Researcher: The target is a DUF5082 domain-containing protein from Bacillota: MTLASYYSLLRKKGEELQRVYHCEAKLLNSQAEFQAYQRFVMEPELSSNTWDGKKAEKFQQIRHEDMLESYQDMMEQQFSVVFDQLSAKANDIKEEINLIRQMIAQLEAQQAEQ

The starting design is a nanobody: QVQLVESGGGLVQAGGSLRLSCAASGRSLGPDGMGWFRQAQGKEREFVATIRYSDGRTYYTNSVKGRFTISRDDATNTVYLQMNSLKPEDTAIYYCAAVYILGESPRLFLYVVGYWGQGTQVTVSS

A model of the two together, with the target as the first chain:
């Protein structure tokens, strides 16, 4: 392969890596929004009580908190899986970039000797 | 969440100096350096300088060589751009960026920007 071909391939791999960074940024933003939403939902409704409704409201609050906790755990697990997949993809792309860099360095050294 | 916060911009007379700072925080999937970029009004954003974290190697665009110096303080995770002998042509919004440096060939310097800061205005009056 020529230097021009390796430069083109390096640029293409850079574009792939940039898409991974873009996806990471979106995921981090979504995770932050999810965490902020959870906090809002759990805080504002816990203070409303009446005498006749205290037992029912407490039971409903316990069920609500248990259900929110299960949902929270499921969503954080899904975030973790996707972050792991992105990390693996980024590492694969970086390995390919390093190989391309090595080939470019070899070809540039050969041209300098000629 | 990745955050890049620039500071140190402002108005300065030609021949003067400014030092820009960029503090980085948060988690990211492996940018290996930091860079400064600038955008003058009506122009495309252009590369100014980079520093690679692993070995401190630096690269500069030709128009700033000898006048600007990029450096890093590992203790505070902060990157600086010392700008000396400023010219009106240096007037721009300066952005820091977390980058992955793809190529360091004499013929081809390539990078990928992972994350951008919000920018700081530098104005050099004549």
């Amino acid at each position: 392969m020529t230097l021009a071909s390796y430069y083109s391939l390096l640029r293409k791999k850079g574009e792939e890596l940039q898409r991974v960074y873009h996806c990471e940024a979106k995921l981090l933003n979504s995770q932050a929004e999810f965490q902020a939403y959870q906090r809002f939902v759990m805080e504002p409704e816990l203070s409303s009580n009446t005498w006749d409704g205290k037992k029912a409201e407490k039971f409903q609050q316990i069920r609500h908190e248990d259900m929110l906790e299960s949902y929270q755990d499921m969503m954080e697990q899904q975030f973790s899986v996707v972050f792991d997949q992105l990390s693996a993809k980024a590492n694969d792309i970086k390995e390919e970039i390093n190989l391309i860099r090595q080939m470019i360095a070899q070809l540039e050294a050969q041209q300098a000797e000629q | 969440q990745v955050q890049l916060v620039e500071s140190g911009g402002g108005l300065v007379q030609a021949g003067g100096s400014l030092r820009l700072s960029c503090a980085a925080s948060g988690r990211s999937l492996g940018p290996d350096g930091m860079g400064w970029f600038r955008q003058a009004q009506g122009k495309e954003r252009e590369f100014v300088a980079t520093i690679r974290y692993s070995d401190g190697r630096t690269y500069y665009t030709n128009s700033v060589k000898g006048r600007f110096t990029i450096s890093r303080d590992d203790a505070t995770n902060t990157v600086y751009l010392q700008m000396n002998s400023l010219k009106p042509e240096d007037t721009a919004i300066y952005y820091c960026a977390a980058v992955y440096i793809l190529g360091e060939s004499p013929r081809l310097f390539l990078y990928v920007v992972g994350y951008w800061g919000q920018g700081t205005q530098v104005t050099v009056s004549s």

How does it sit on the target?

Modeller: It lies against the target's helices, mainly through CDR3. Numbering sequentially along each chain, binder Tyr100 and Leu102 cover a patch around target Leu10, Leu17 and Ile97, while binder Leu108 rests on target Tyr7. CDR1 reaches target Tyr21, Glu24 and Lys94. All structures here, and all verdicts on binding, are computed rather than measured.

Researcher: Binder Leu29, in CDR1, touches target Glu24, Leu86 and Ser87, and its backbone hydrogen-bonds to Glu24 and Lys94. Would L29R disrupt binding?

Modeller: Yes, predicted binding is weaker, so the starting design remains the incumbent. No reliable pose emerges, though a positive charge may sit poorly near target Lys94.

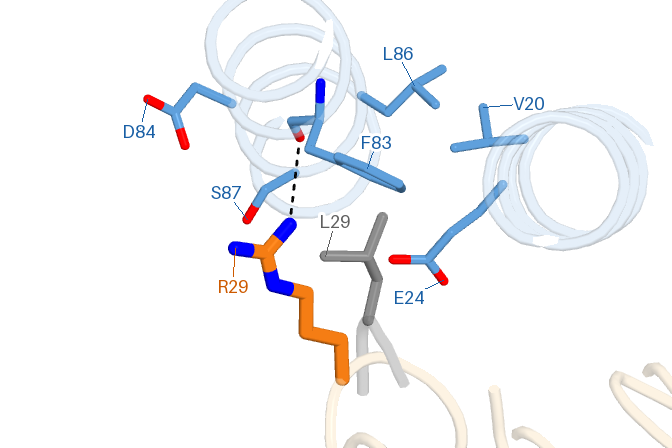
L29R near target Glu24, Leu86 and Ser87, with the old side chain gray, the new one orange and target residues blue. The close-ups each come from a single predicted structure, whose polar contacts are dashed; the description keeps to bonds found in a majority of the models.

Researcher: Binder Ser105, in CDR3, hydrogen-bonds to target Glu108. Is S105P worth pursuing?

Modeller: No, it is predicted to bind worse, and its placement is uncertain. Proline removes the hydroxyl and restricts the backbone, which may distort the loop.

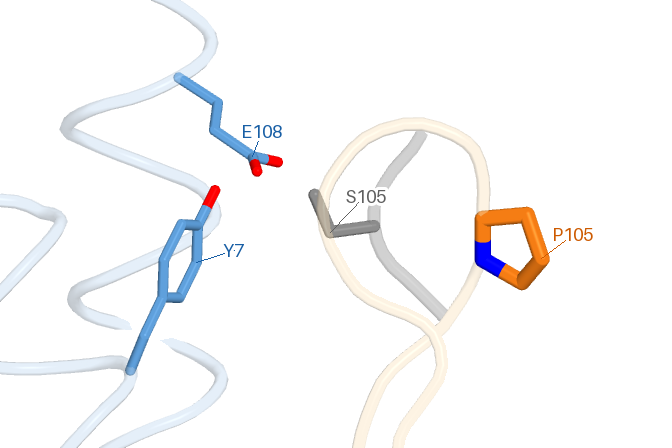
S105P laid onto the earlier design's pose, beside target Tyr7 and Glu108.

Researcher: Is L108G, at the CDR3 leucine resting on target Tyr7, predicted to strengthen or weaken binding?

Modeller: To weaken it greatly. There is no dependable structure to inspect, but glycine presumably leaves the aromatic ring uncovered and loosens the loop.

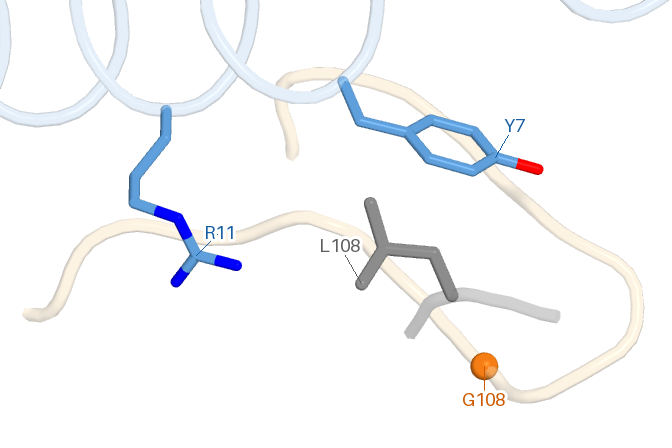
L108G laid onto the earlier design's pose, beside target Tyr7 and Arg11.

Researcher: Binder Ser28, in CDR1, hydrogen-bonds to target Glu24. Tell me whether S28T gains or loses affinity.

Modeller: It loses predicted affinity and cannot be placed with confidence. Threonine keeps a hydroxyl and adds only a methyl group, so the contacts offer no clear explanation.

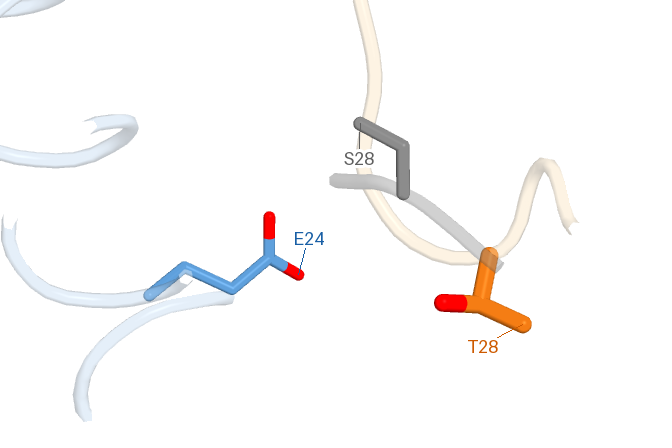
S28T beside target Glu24.

Researcher: Binder Gly114, in CDR3, only grazes target Tyr21. Would G114L disrupt binding?

Modeller: No, it enhances predicted binding, and this variant becomes the incumbent. Leucine lies against target Gln18 and Tyr21, probably filling space that glycine left empty. Binder Tyr115 also meets target Tyr21, and binder Gln1 reaches target Leu28. CDR1 gains a backbone hydrogen bond to target Tyr21 while giving up some other contacts.

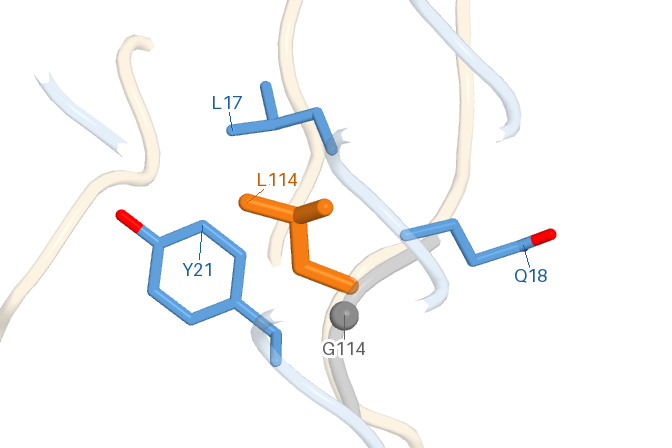
G114L beside target Leu17, Gln18 and Tyr21.

Researcher: Binder Leu102 nestles against target Leu10, Gly14 and Ile97, with its backbone bonded to Arg101. Is L102R worth pursuing?

Modeller: No, modelled binding is far worse, with no trustworthy pose. The change probably forces a charge into a nonpolar hollow, next to the already positive target Arg101.

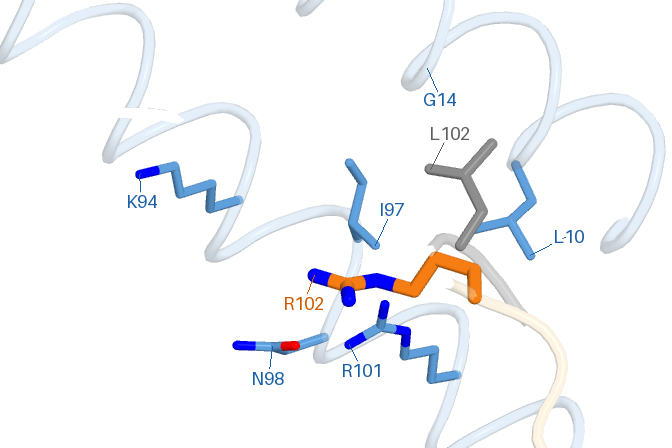
L102R laid onto the earlier design's pose, among target Leu10, Gly14, Ile97 and Arg101.

Researcher: The incumbent's Leu114 contacts target Gln18 and Tyr21. Is L114M predicted to strengthen or weaken binding?

Modeller: To weaken it, so leucine stays. Methionine keeps target Tyr21 but loses Gln18, and binder Tyr115 leaves that tyrosine, although binder Ser105 bonds to target Glu108. A flexible, unbranched chain may fill this space less well.

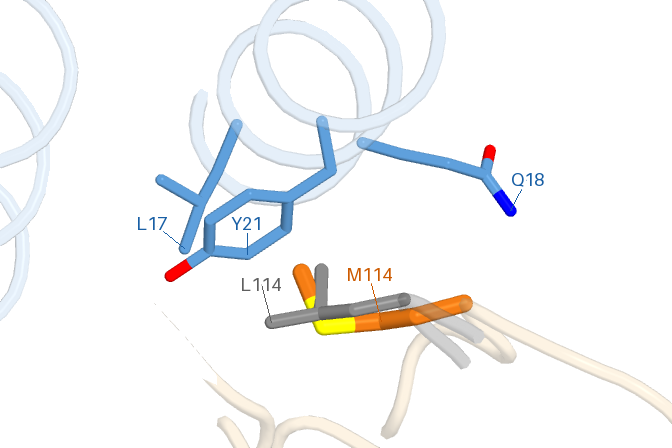
L114M beside target Leu17, Gln18 and Tyr21.

Researcher: Binder Leu29 now touches target Tyr21 and Glu24, with backbone bonds to Tyr21 and Lys94. Does L29Y gain or lose affinity?

Modeller: Neither; predicted affinity is about the same, and the change is not kept. Tyrosine only brushes target Lys94. However, binder Arg27 gains a salt bridge with target Glu24 and contact with Phe83, and the backbone of binder Gly30 bonds to target Lys94. CDR1 seems to compensate by rearranging.

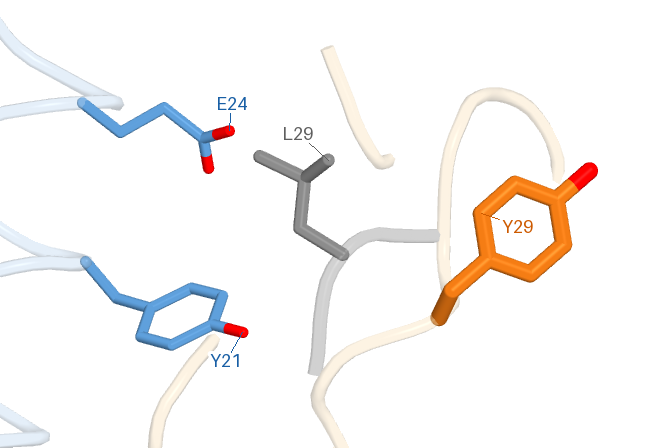
L29Y beside target Tyr21 and Glu24.

Researcher: Binder Tyr100, in CDR3, lies against target Leu17, Lys94 and Ile97. Would Y100D disrupt binding?

Modeller: Yes, severely in the prediction, which yields no reliable pose. Aspartate is short and charged, so it probably cannot cover the nonpolar surface under the ring.

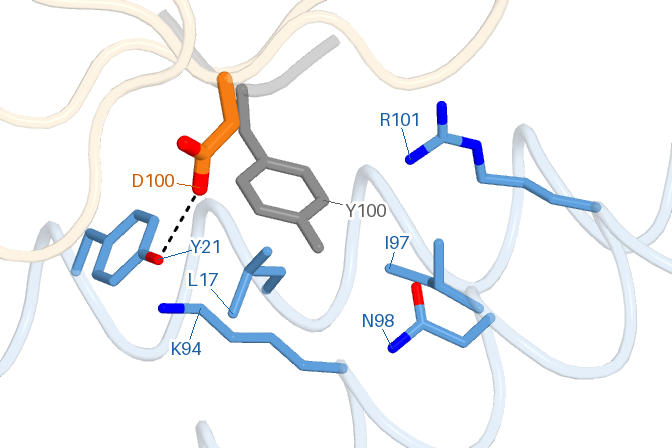
Y100D among target Leu17, Tyr21, Lys94 and Ile97.

Researcher: Is Y100R, replacing the same ring on the same patch, worth pursuing?

Modeller: No, it is expected to bind far worse, and its position is unresolved. With both charges faring badly, the likely problem is losing a flat, largely nonpolar side chain.

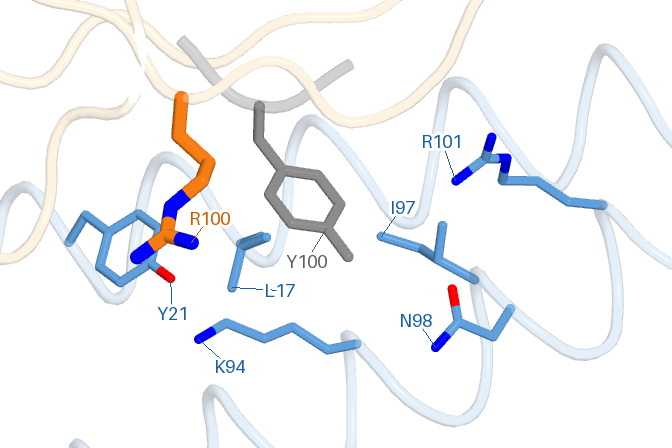
Y100R among target Leu17, Lys94, Ile97 and Arg101.

Researcher: In the incumbent, Ser105 only skims target Tyr7 and Glu108. Is S105D predicted to strengthen or weaken binding?

Modeller: Neither; predicted binding stays about the same, and serine remains. Aspartate sits close to the like charge of target Glu108, perhaps tolerated because water screens it. That suggests proline's earlier cost had more to do with the backbone.

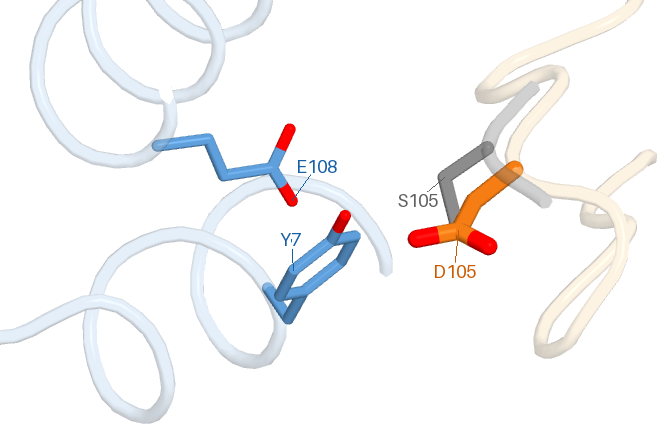
S105D beside target Tyr7 and Glu108.

Researcher: Binder Gly103, in CDR3, makes only glancing contact with target Leu10 and Arg101. Tell me whether G103W gains or loses affinity.

Modeller: It gains a great deal of predicted affinity and joins G114L in the incumbent. Tryptophan spreads across target Tyr7, Arg101, Ile104, Ala105 and Glu108. Its broad ring probably buries previously unused surface, including the carbon stems of the charged residues. The gain comes even though binder Leu29 loses its bond to target Tyr21 and its contact with Glu24.

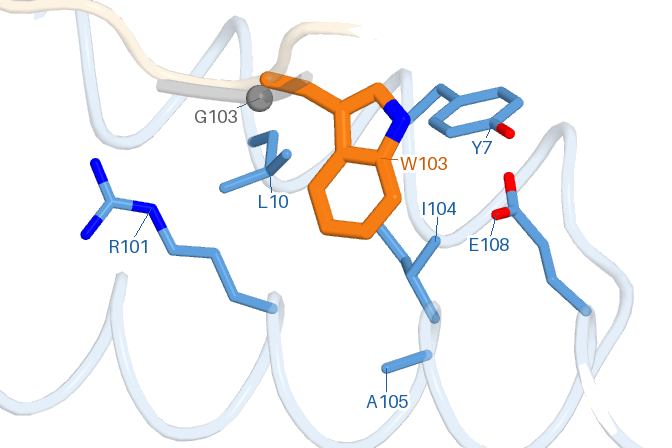
G103W among target Tyr7, Arg101, Ile104, Ala105 and Glu108.

Researcher: Binder Tyr100 still rests on target Leu17, Lys94 and Ile97. Would Y100F disrupt binding?

Modeller: No, modelled binding looks undisturbed. Phenylalanine makes the same contacts, suggesting that the ring matters and the hydroxyl is dispensable. The incumbent keeps tyrosine.

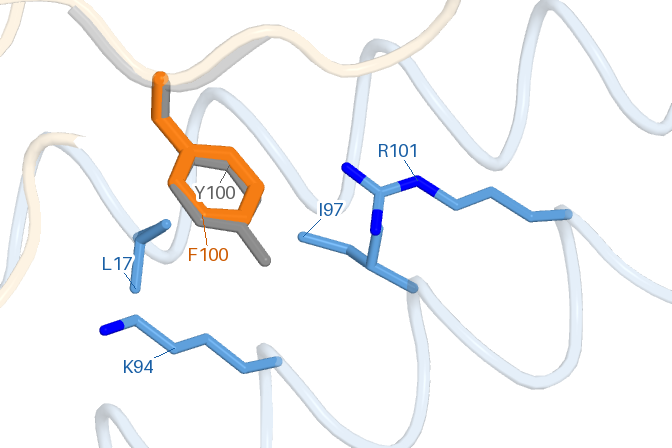
Y100F among target Leu17, Lys94 and Ile97.

Researcher: With Trp103 in the binder and Tyr100 making those same contacts, is Y100D worth pursuing?

Modeller: No, predicted binding is again far worse. This time there is a pose: aspartate touches and hydrogen-bonds to target Tyr21 and forms a salt bridge with Lys94. But it leaves target Leu17 and Ile97, and binder Leu102 slips off target Leu10 and Gly14. The new polar contacts apparently cannot repay the lost nonpolar packing.

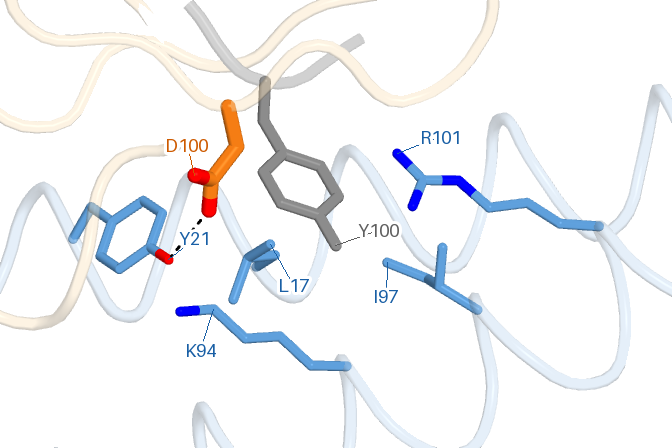
Y100D among target Leu17, Tyr21, Lys94 and Ile97.

Researcher: Binder Pro106, in CDR3, has no lasting contact with the target. Is P106S predicted to strengthen or weaken binding?

Modeller: Neither; predicted binding is much the same, so proline stays. Serine makes no consistent contact either, and the loop appears not to need proline's rigidity here.

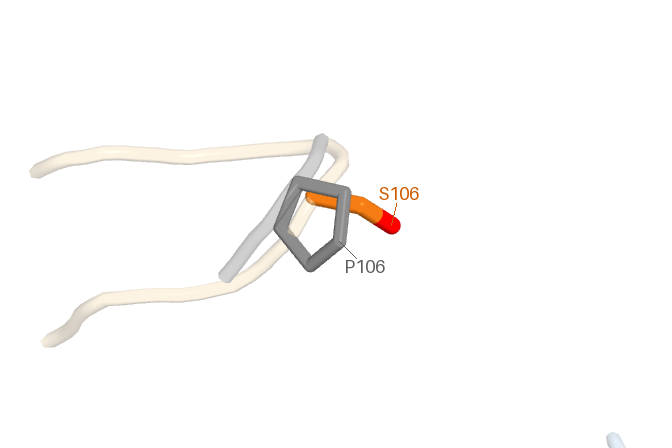
P106S, with no target residue close enough to be drawn.

Researcher: Binder Leu114 sits against target Gln18 and Tyr21. Does L114F gain or lose affinity?

Modeller: Neither; computed affinity is essentially unchanged, and leucine is retained. Phenylalanine keeps those contacts, adds target Leu17 and bonds through its backbone to His22. Meanwhile binder Tyr100 loses target Lys94 and Ile97, so gains and losses may cancel.

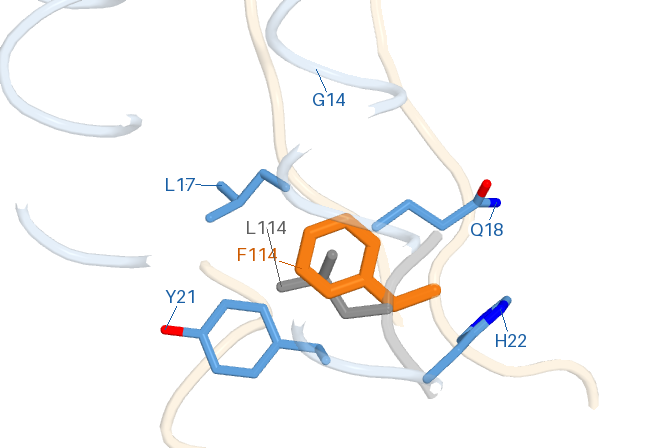
L114F among target Leu17, Gln18, Tyr21 and His22.

Researcher: Binder Leu108 leans on target Tyr7. Would L108I disrupt binding?

Modeller: No, it enhances predicted binding and is carried forward. Isoleucine still rests on target Tyr7. Binder Trp103 and Ser105 gain hydrogen bonds to target Glu108, and binder Arg107 reaches target Leu3, while binder Tyr100 loses target Ile97. Branching nearer the backbone may settle this stretch of loop into a better position.

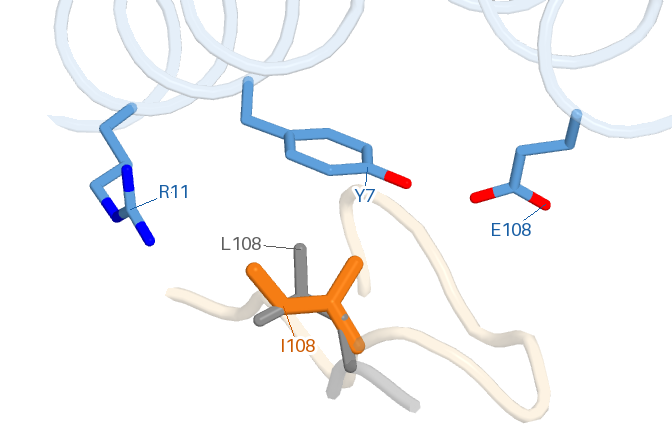
L108I beside target Tyr7, Arg11 and Glu108.

Researcher: Which design is best overall?

Modeller: G103W+L108I+G114L, which has a confidently modelled interface and is predicted to bind far better than the start: QVQLVESGGGLVQAGGSLRLSCAASGRSLGPDGMGWFRQAQGKEREFVATIRYSDGRTYYTNSVKGRFTISRDDATNTVYLQMNSLKPEDTAIYYCAAVYILWESPRIFLYVVLYWGQGTQVTVSS

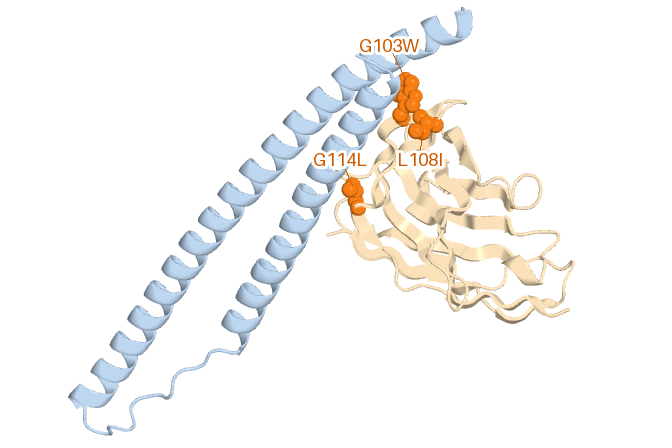
The final complex, with the target pale blue, the binder pale orange and the side chains changed by G103W+L108I+G114L as orange spheres.

Researcher: What does this target want from a binder?

Modeller: The predictions favor a CDR3 that lays nonpolar side chains along the helices. Binder position 100 needs an aromatic ring against target Leu17 and Lys94. Position 102 suits leucine over target Leu10, Gly14 and Ile97, and position 103 suits tryptophan across target Arg101, Ile104, Ala105 and Glu108. Isoleucine is preferred at binder position 108, against target Tyr7, and leucine or phenylalanine at 114, against target Gln18 and Tyr21. Hydrogen bonds to target Gln18, Arg101, Glu108 and Gln111 accompany this packing.

In the binder, the predictions argue most strongly against charge at 100, arginine at 102 and glycine at 108. They also disfavor threonine at 28, arginine at 29, proline at 105 and methionine at 114. Tyrosine at 29, aspartate at 105 and serine at 106 are tolerated but bring no predicted gain.